Researcher: The target is a YopX protein domain-containing protein from Bacillus: MNIVIRYVFKHRATGNIEIKKYSIGQLEERVSKKLSPCFDSDEYELVERNLYTGREDVKDNSIYQGDVILDLIKNQIGIICYDRHQANFKVVPISMYLANAGNGGWTGYHLRSTVPLEVVGNIYQSPLKGEEQ

The starting minibinder is: SSDDEPFDQDLSGLSLEERIRIWKDFASRLNGRLRPKVRIQYILLLIHMFRNGDFEEGLRLVERMLEIFGEDYREVLEQLKEAFEEALSQ

The predicted pose of the binder on its target:
Amino acid sequence: MNIVIRYVFKHRATGNIEIKKYSIGQLEERVSKKLSPCFDSDEYELVERNLYTGREDVKDNSIYQGDVILDLIKNQIGIICYDRHQANFKVVPISMYLANAGNGGWTGYHLRSTVPLEVVGNIYQSPLKGEEQ
Amino acid sequence: SSDDEPFDQDLSGLSLEERIRIWKDFASRLNGRLRPKVRIQYILLLIHMFRNGDFEEGLRLVERMLEIFGEDYREVLEQLKEAFEEALSQ
């Protein structure tokens, strides 16, 4: 099974972000290994599910929907988005991300296996450490 | 090890405005040897601020970044600035 989901939880009171990654196999197991308490807590809200793209960056980091990447050929920053109209992952330029109409389509280029990328962050977590509202 | 940059420091407990002030103060002391990683971190911070509705503070930061970064990432920073300005307009 090669399906992995990244769960993004937001603390209802503080806005703090918790990120937890599970494969479908891990989610289906009911043994002594438990999922994060965030799933059972009234204090956390699940706000996003990010699909694993099936791709790794040049440092072997798994690339997820919602990641911010550096395209090492173009020397440009993009955001990984799933285009529901074309059923594929795209590298979406910042300008297109910010201007998106929210209809499930994305303007960008296809996430190809031969493009050297580096994951530099994601759209959910601030690069600054600390609590934010 | 750390280069004493804000991204390498624990700023927990500070308001967003105080963190922006620390970033502006750090940026004012730069001598042109800003690492590519740090430039990307500022852009990540701006994206995060936009998603959280911090438009006034975001606009102030992006304007400062346009002064510091020269031509690097200018197109992205100008697009972010326009997005912040549009979000602030009625």

Modeller: All structures and binding effects here are predicted from modelled interfaces, not measured.

Researcher: Binder I40, in helix 2, rests against target I77 and V120. Which binds more tightly, the I40L mutant or the starting design?

Modeller: Neither; they are predicted to be equivalent, so I40 stays. Leucine keeps target I77 but loses V120, suggesting that this contact is dispensable.

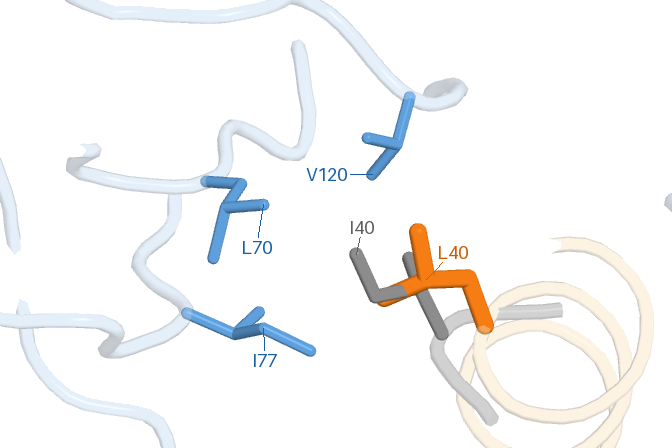
I40L with target L70, I77 and V120 (old side chain gray, new orange, target residues blue). The close-ups each come from a single predicted structure, whose polar contacts are dashed; the text goes by what most predictions agree on, which may be fewer bonds.

Researcher: Binder Q41 in helix 2 grazes target P127, and V76 in helix 4 contacts target I94. Is Q41N/V76I likely to strengthen binding?

Modeller: No, it is predicted to be neutral and is dropped. Asparagine settles against target P127 while isoleucine only brushes I94, so the changes may cancel.

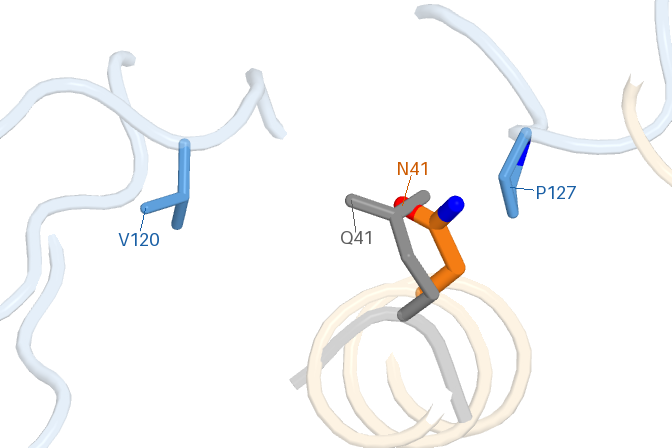
Q41N with target V120 and P127.

Researcher: Binder I47, in helix 2, touches target I94. Tell me what I47L does to affinity.

Modeller: Predicted affinity is unchanged, and I47 stays. Leucine meets target Y97 instead, apparently trading one hydrophobic contact for a comparable one.

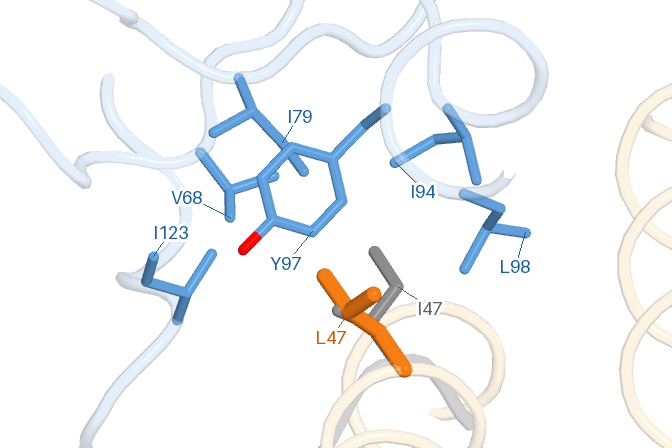
I47L with target V68, I79, I94, Y97, L98 and I123.

Researcher: Binder L80, in helix 4, lies against target I94 and L98. Does L80F or the best design so far bind more tightly?

Modeller: The mutant, by a large predicted margin, so it is carried forward. Phenylalanine touches the same residues, and its larger ring probably covers that hydrophobic patch more fully. Binder I47 also gains target V68 and I123, and binder L11 reaches target L128.

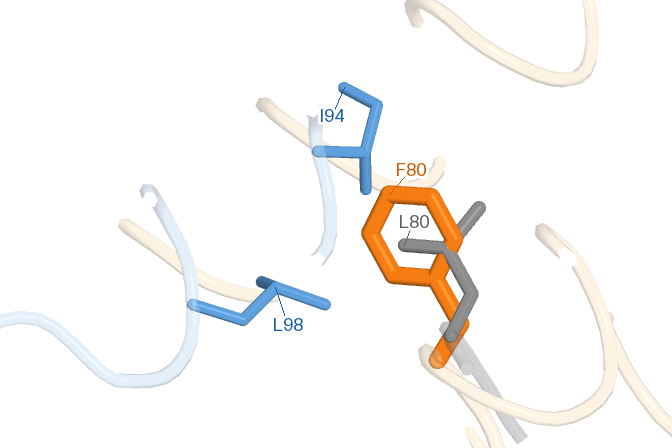
L80F with target I94 and L98.

Researcher: Binder L16, in helix 1, has no lasting target contact, while V76 touches target I94. Is L16Q/V76Q likely to strengthen binding?

Modeller: Yes, the prediction improves, and both replacements are kept. The binder shifts, and its Q76 contacts target Q76, I77 and I94, hydrogen-bonding to the I77 backbone. Binder Q16 remains unengaged. The new bond is a plausible cause, though neither replacement is tested alone.

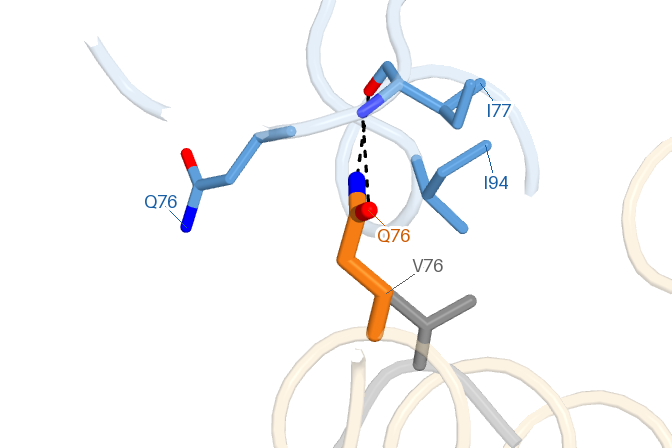
V76Q with target Q76, I77 and I94.

Researcher: F26L/Q76E changes that bonding glutamine and binder F26 in helix 1, which lies along target P127 through G130. What does it do to affinity?

Modeller: It lowers predicted affinity and is discarded. The binder sits differently, with leucine disengaged and glutamate just brushing target I77. Leucine has less reach than the ring, and glutamate lacks glutamine's hydrogen-bond donor; either loss could matter.

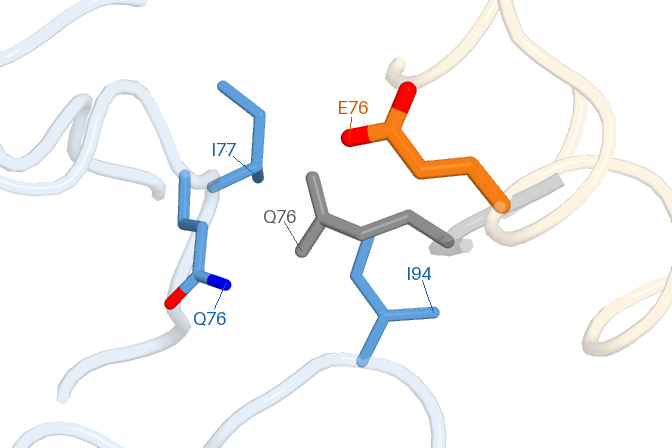
Q76E with target Q76, I77 and I94.

Researcher: Binder R51, in helix 2, hydrogen-bonds to target Y97 and the I123 backbone. Binder loop residue Y73 grazes target L70 and N75. Which binds more tightly, R51V/Y73T or the best design so far?

Modeller: The prediction favors the best design so far, which stays. In a different pose, valine touches target Y97 and threonine has no stable partner. Valine's side chain cannot make arginine's hydrogen bonds, a likely cost, although Y73T may contribute.

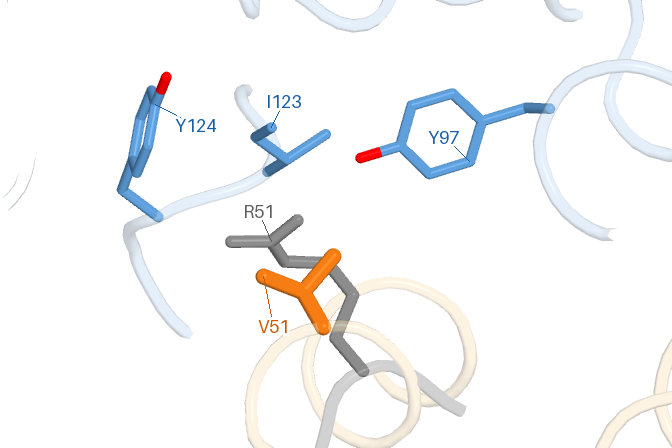
R51V with target Y97, I123 and Y124.

Researcher: The binder's terminal S1 skims target V4, K21 and Y64. Is S1Q likely to strengthen binding?

Modeller: No, the expected effect is neutral, so S1 stays. Glutamine finds no consistent contact, probably because this end is flexible.

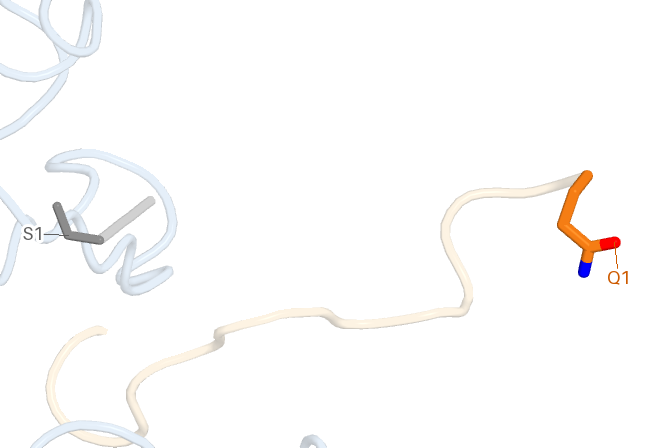
S1Q, with the old binder overlaid on the new pose and no target residue near enough to draw.

Researcher: Binder I43, in helix 2, sits against target I77. Tell me what I43F does to affinity.

Modeller: It lowers computed affinity, so I43 stays. The ring still meets target I77, but the pose shifts and binder Q76 loses target I94. The extra bulk may disturb the neighboring fit.

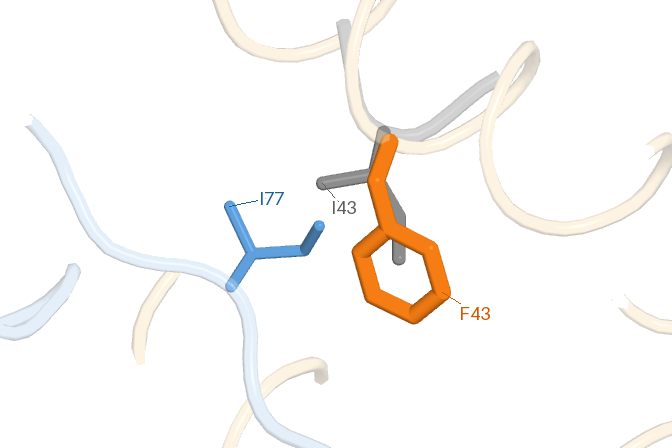
I43F with target I77.

Researcher: Binder V38, in helix 2, brushes target E131 through Q133, and Q79, in helix 4, hydrogen-bonds to the target's S95 backbone. How does V38R/Q79K compare with the best design so far?

Modeller: Their modelled binding is equivalent, so neither replacement is kept. The pose shifts, arginine finds no steady partner, and lysine touches target S95 without the bond, which seems to matter little.

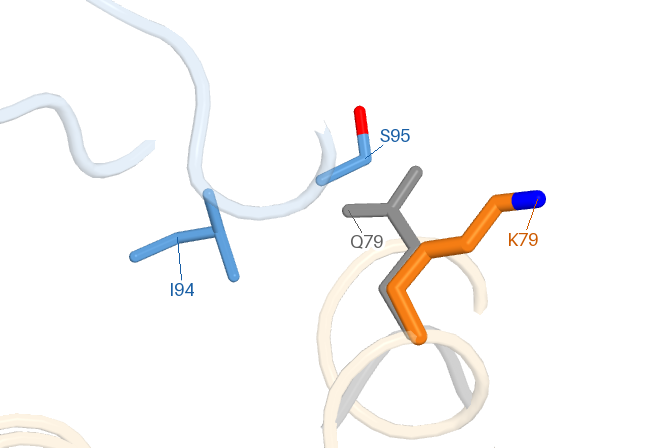
Q79K with target I94 and S95.

Researcher: Binder Q76 and Q79 bond to the backbones of target I77 and S95, respectively. Is Q76Y/Q79D likely to strengthen binding?

Modeller: No, it is predicted to be neutral, and both glutamines stay. In a shifted pose, aspartate merely touches target S95, while tyrosine keeps the I77 backbone bond and contacts I94. Its hydroxyl can donate a hydrogen bond, perhaps standing in for glutamine's amide.

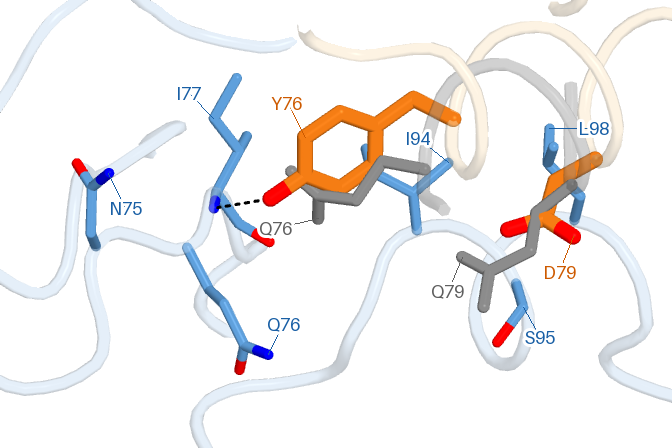
Q76Y/Q79D with target N75, Q76, I77, I94, S95 and L98.

Researcher: S2, in the binder's opening loop, just reaches target K21. What does S2T do to affinity?

Modeller: It leaves predicted affinity unchanged and is dropped. Threonine makes no lasting contact, so its extra methyl probably has nothing to bury against.

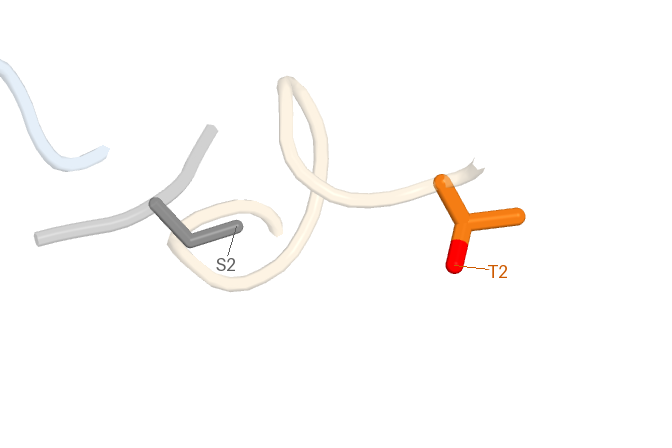
S2T, with the old binder overlaid on the new pose and no target residue within drawing range.

Researcher: Binder F50, in helix 2, contacts target L98, and F80 covers target I94 and L98. Which binds more tightly, F50Y/F80L or the best design so far?

Modeller: Neither, in the prediction, so both phenylalanines stay. Tyrosine keeps target L98, while leucine holds only I94. That is surprising after the large gain from L80F. The pose shifts, and new hydrogen bonds from binder Y73 and Q79 to target N75 and S95 may compensate, but the contacts don't settle it.

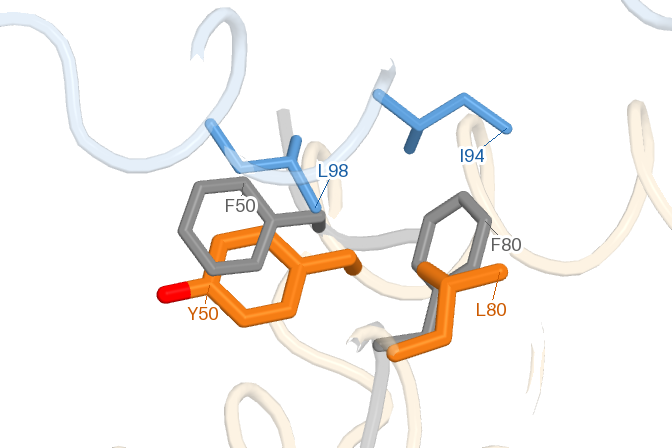
F50Y/F80L with target I94 and L98.

Researcher: Binder loop residue L11 touches target S126, and L44, in helix 2, contacts target V68, V120, G121 and P127. Is L11Q/L44V likely to strengthen binding?

Modeller: Yes, predicted binding improves, and both replacements are carried forward. Glutamine has no stable contact, and valine retains only target P127. However, the binder shifts: its Q41 bonds to the target's V120 backbone, and its I47 reaches target I79. The smaller valine may let helix 2 seat better, though L11Q's share cannot be separated.

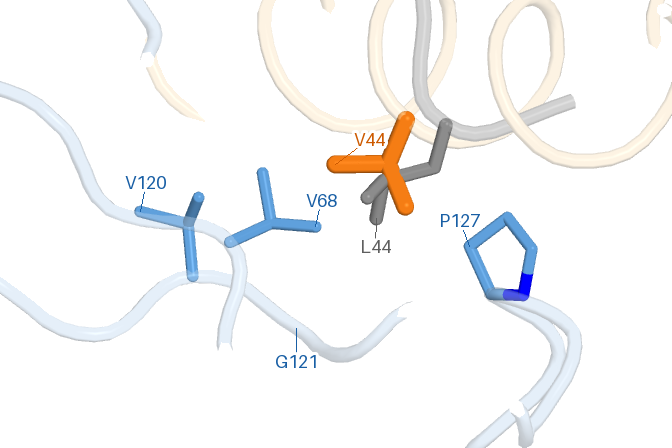
L44V with target V68, V120, G121 and P127.

Researcher: Binder R51 still bonds to target Y97 and the I123 backbone, and binder Q79 touches target S95. Tell me what R51Q/Q79E does to affinity.

Modeller: Computed affinity is unchanged, so the mutant is set aside. Despite a shift, glutamine preserves both bonds and glutamate still touches target S95. This suggests that hydrogen bonding matters more than positive charge at binder position 51.

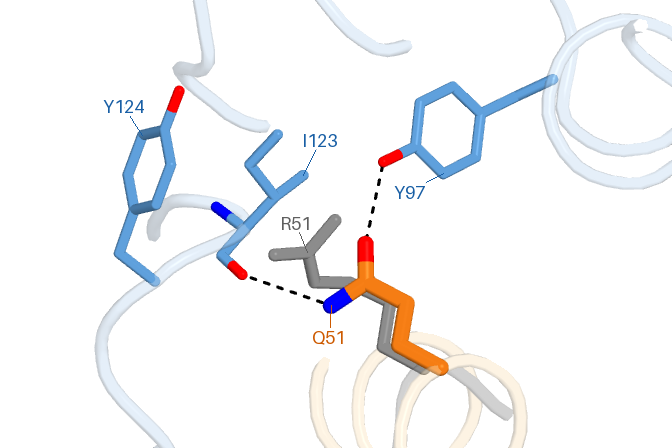
R51Q with target Y97, I123 and Y124.

Researcher: In the binder's opening loop, D10 has no regular contact and S12 grazes target I17 and Y124. Does D10F/S12M or the best design so far bind more tightly?

Modeller: They are predicted to bind alike, so nothing is carried forward. Neither new side chain holds onto the target, so the added hydrophobic surface apparently goes unused.

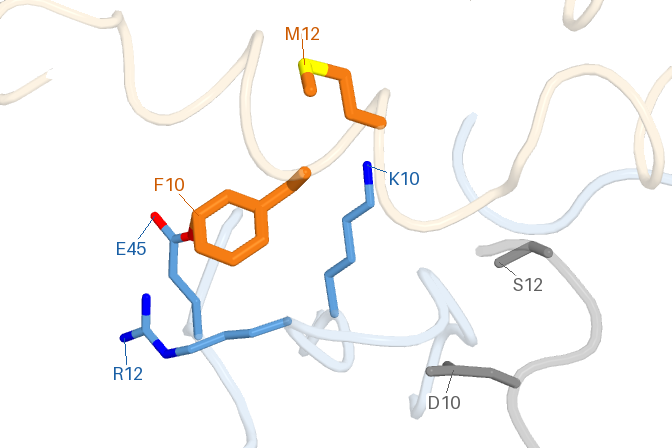
D10F/S12M with target K10, R12 and E45, the old binder overlaid on the new pose.

Researcher: Which design is best overall?

Modeller: The one carrying L11Q/L16Q/L44V/V76Q/L80F, predicted to bind far better than the start, with a confidently modelled interface: SSDDEPFDQDQSGLSQEERIRIWKDFASRLNGRLRPKVRIQYIVLLIHMFRNGDFEEGLRLVERMLEIFGEDYREQLEQFKEAFEEALSQ

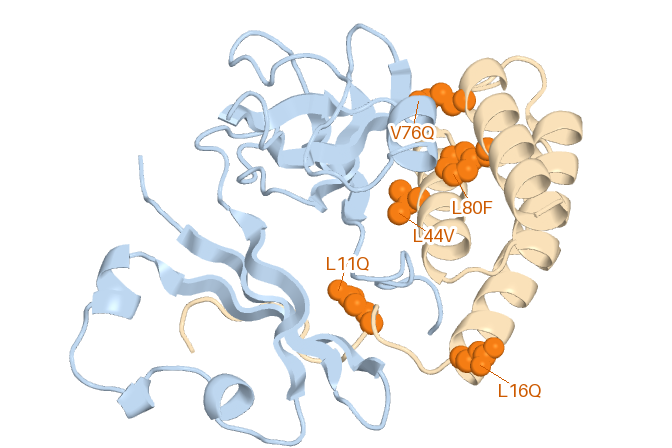
The final complex, with the target pale blue, the binder pale orange and the replaced side chains as orange spheres.

Researcher: What does this target want from a binder?

Modeller: The predictions favor a hydrophobic face on binder helices 2 and 4. Binder F80 covers target I94 and L98, supported by binder F50 and A83, while binder I47 meets target V68, I79 and I94. Size depends on the site: a ring is favored at binder position 80, although leucine is tolerated alongside F50Y, and isoleucine beats phenylalanine at 43. Valine at 44, against target P127, is favored together with L11Q.

They also favor hydrogen bonds to the target's backbone. Binder position 76 takes glutamine or tyrosine to reach target I77, and position 51 takes arginine or glutamine to reach target I123, as well as Y97. Binder Q41 adds a backbone bond to target V120, and binder H48 to target N122 and Q125.

Avoid extra bulk at binder position 43 and, judging from paired replacements, losing the donors at 51 and 76 or the ring at 26. Replacements at binder positions 1, 2, 10 and 12 bring no predicted gain.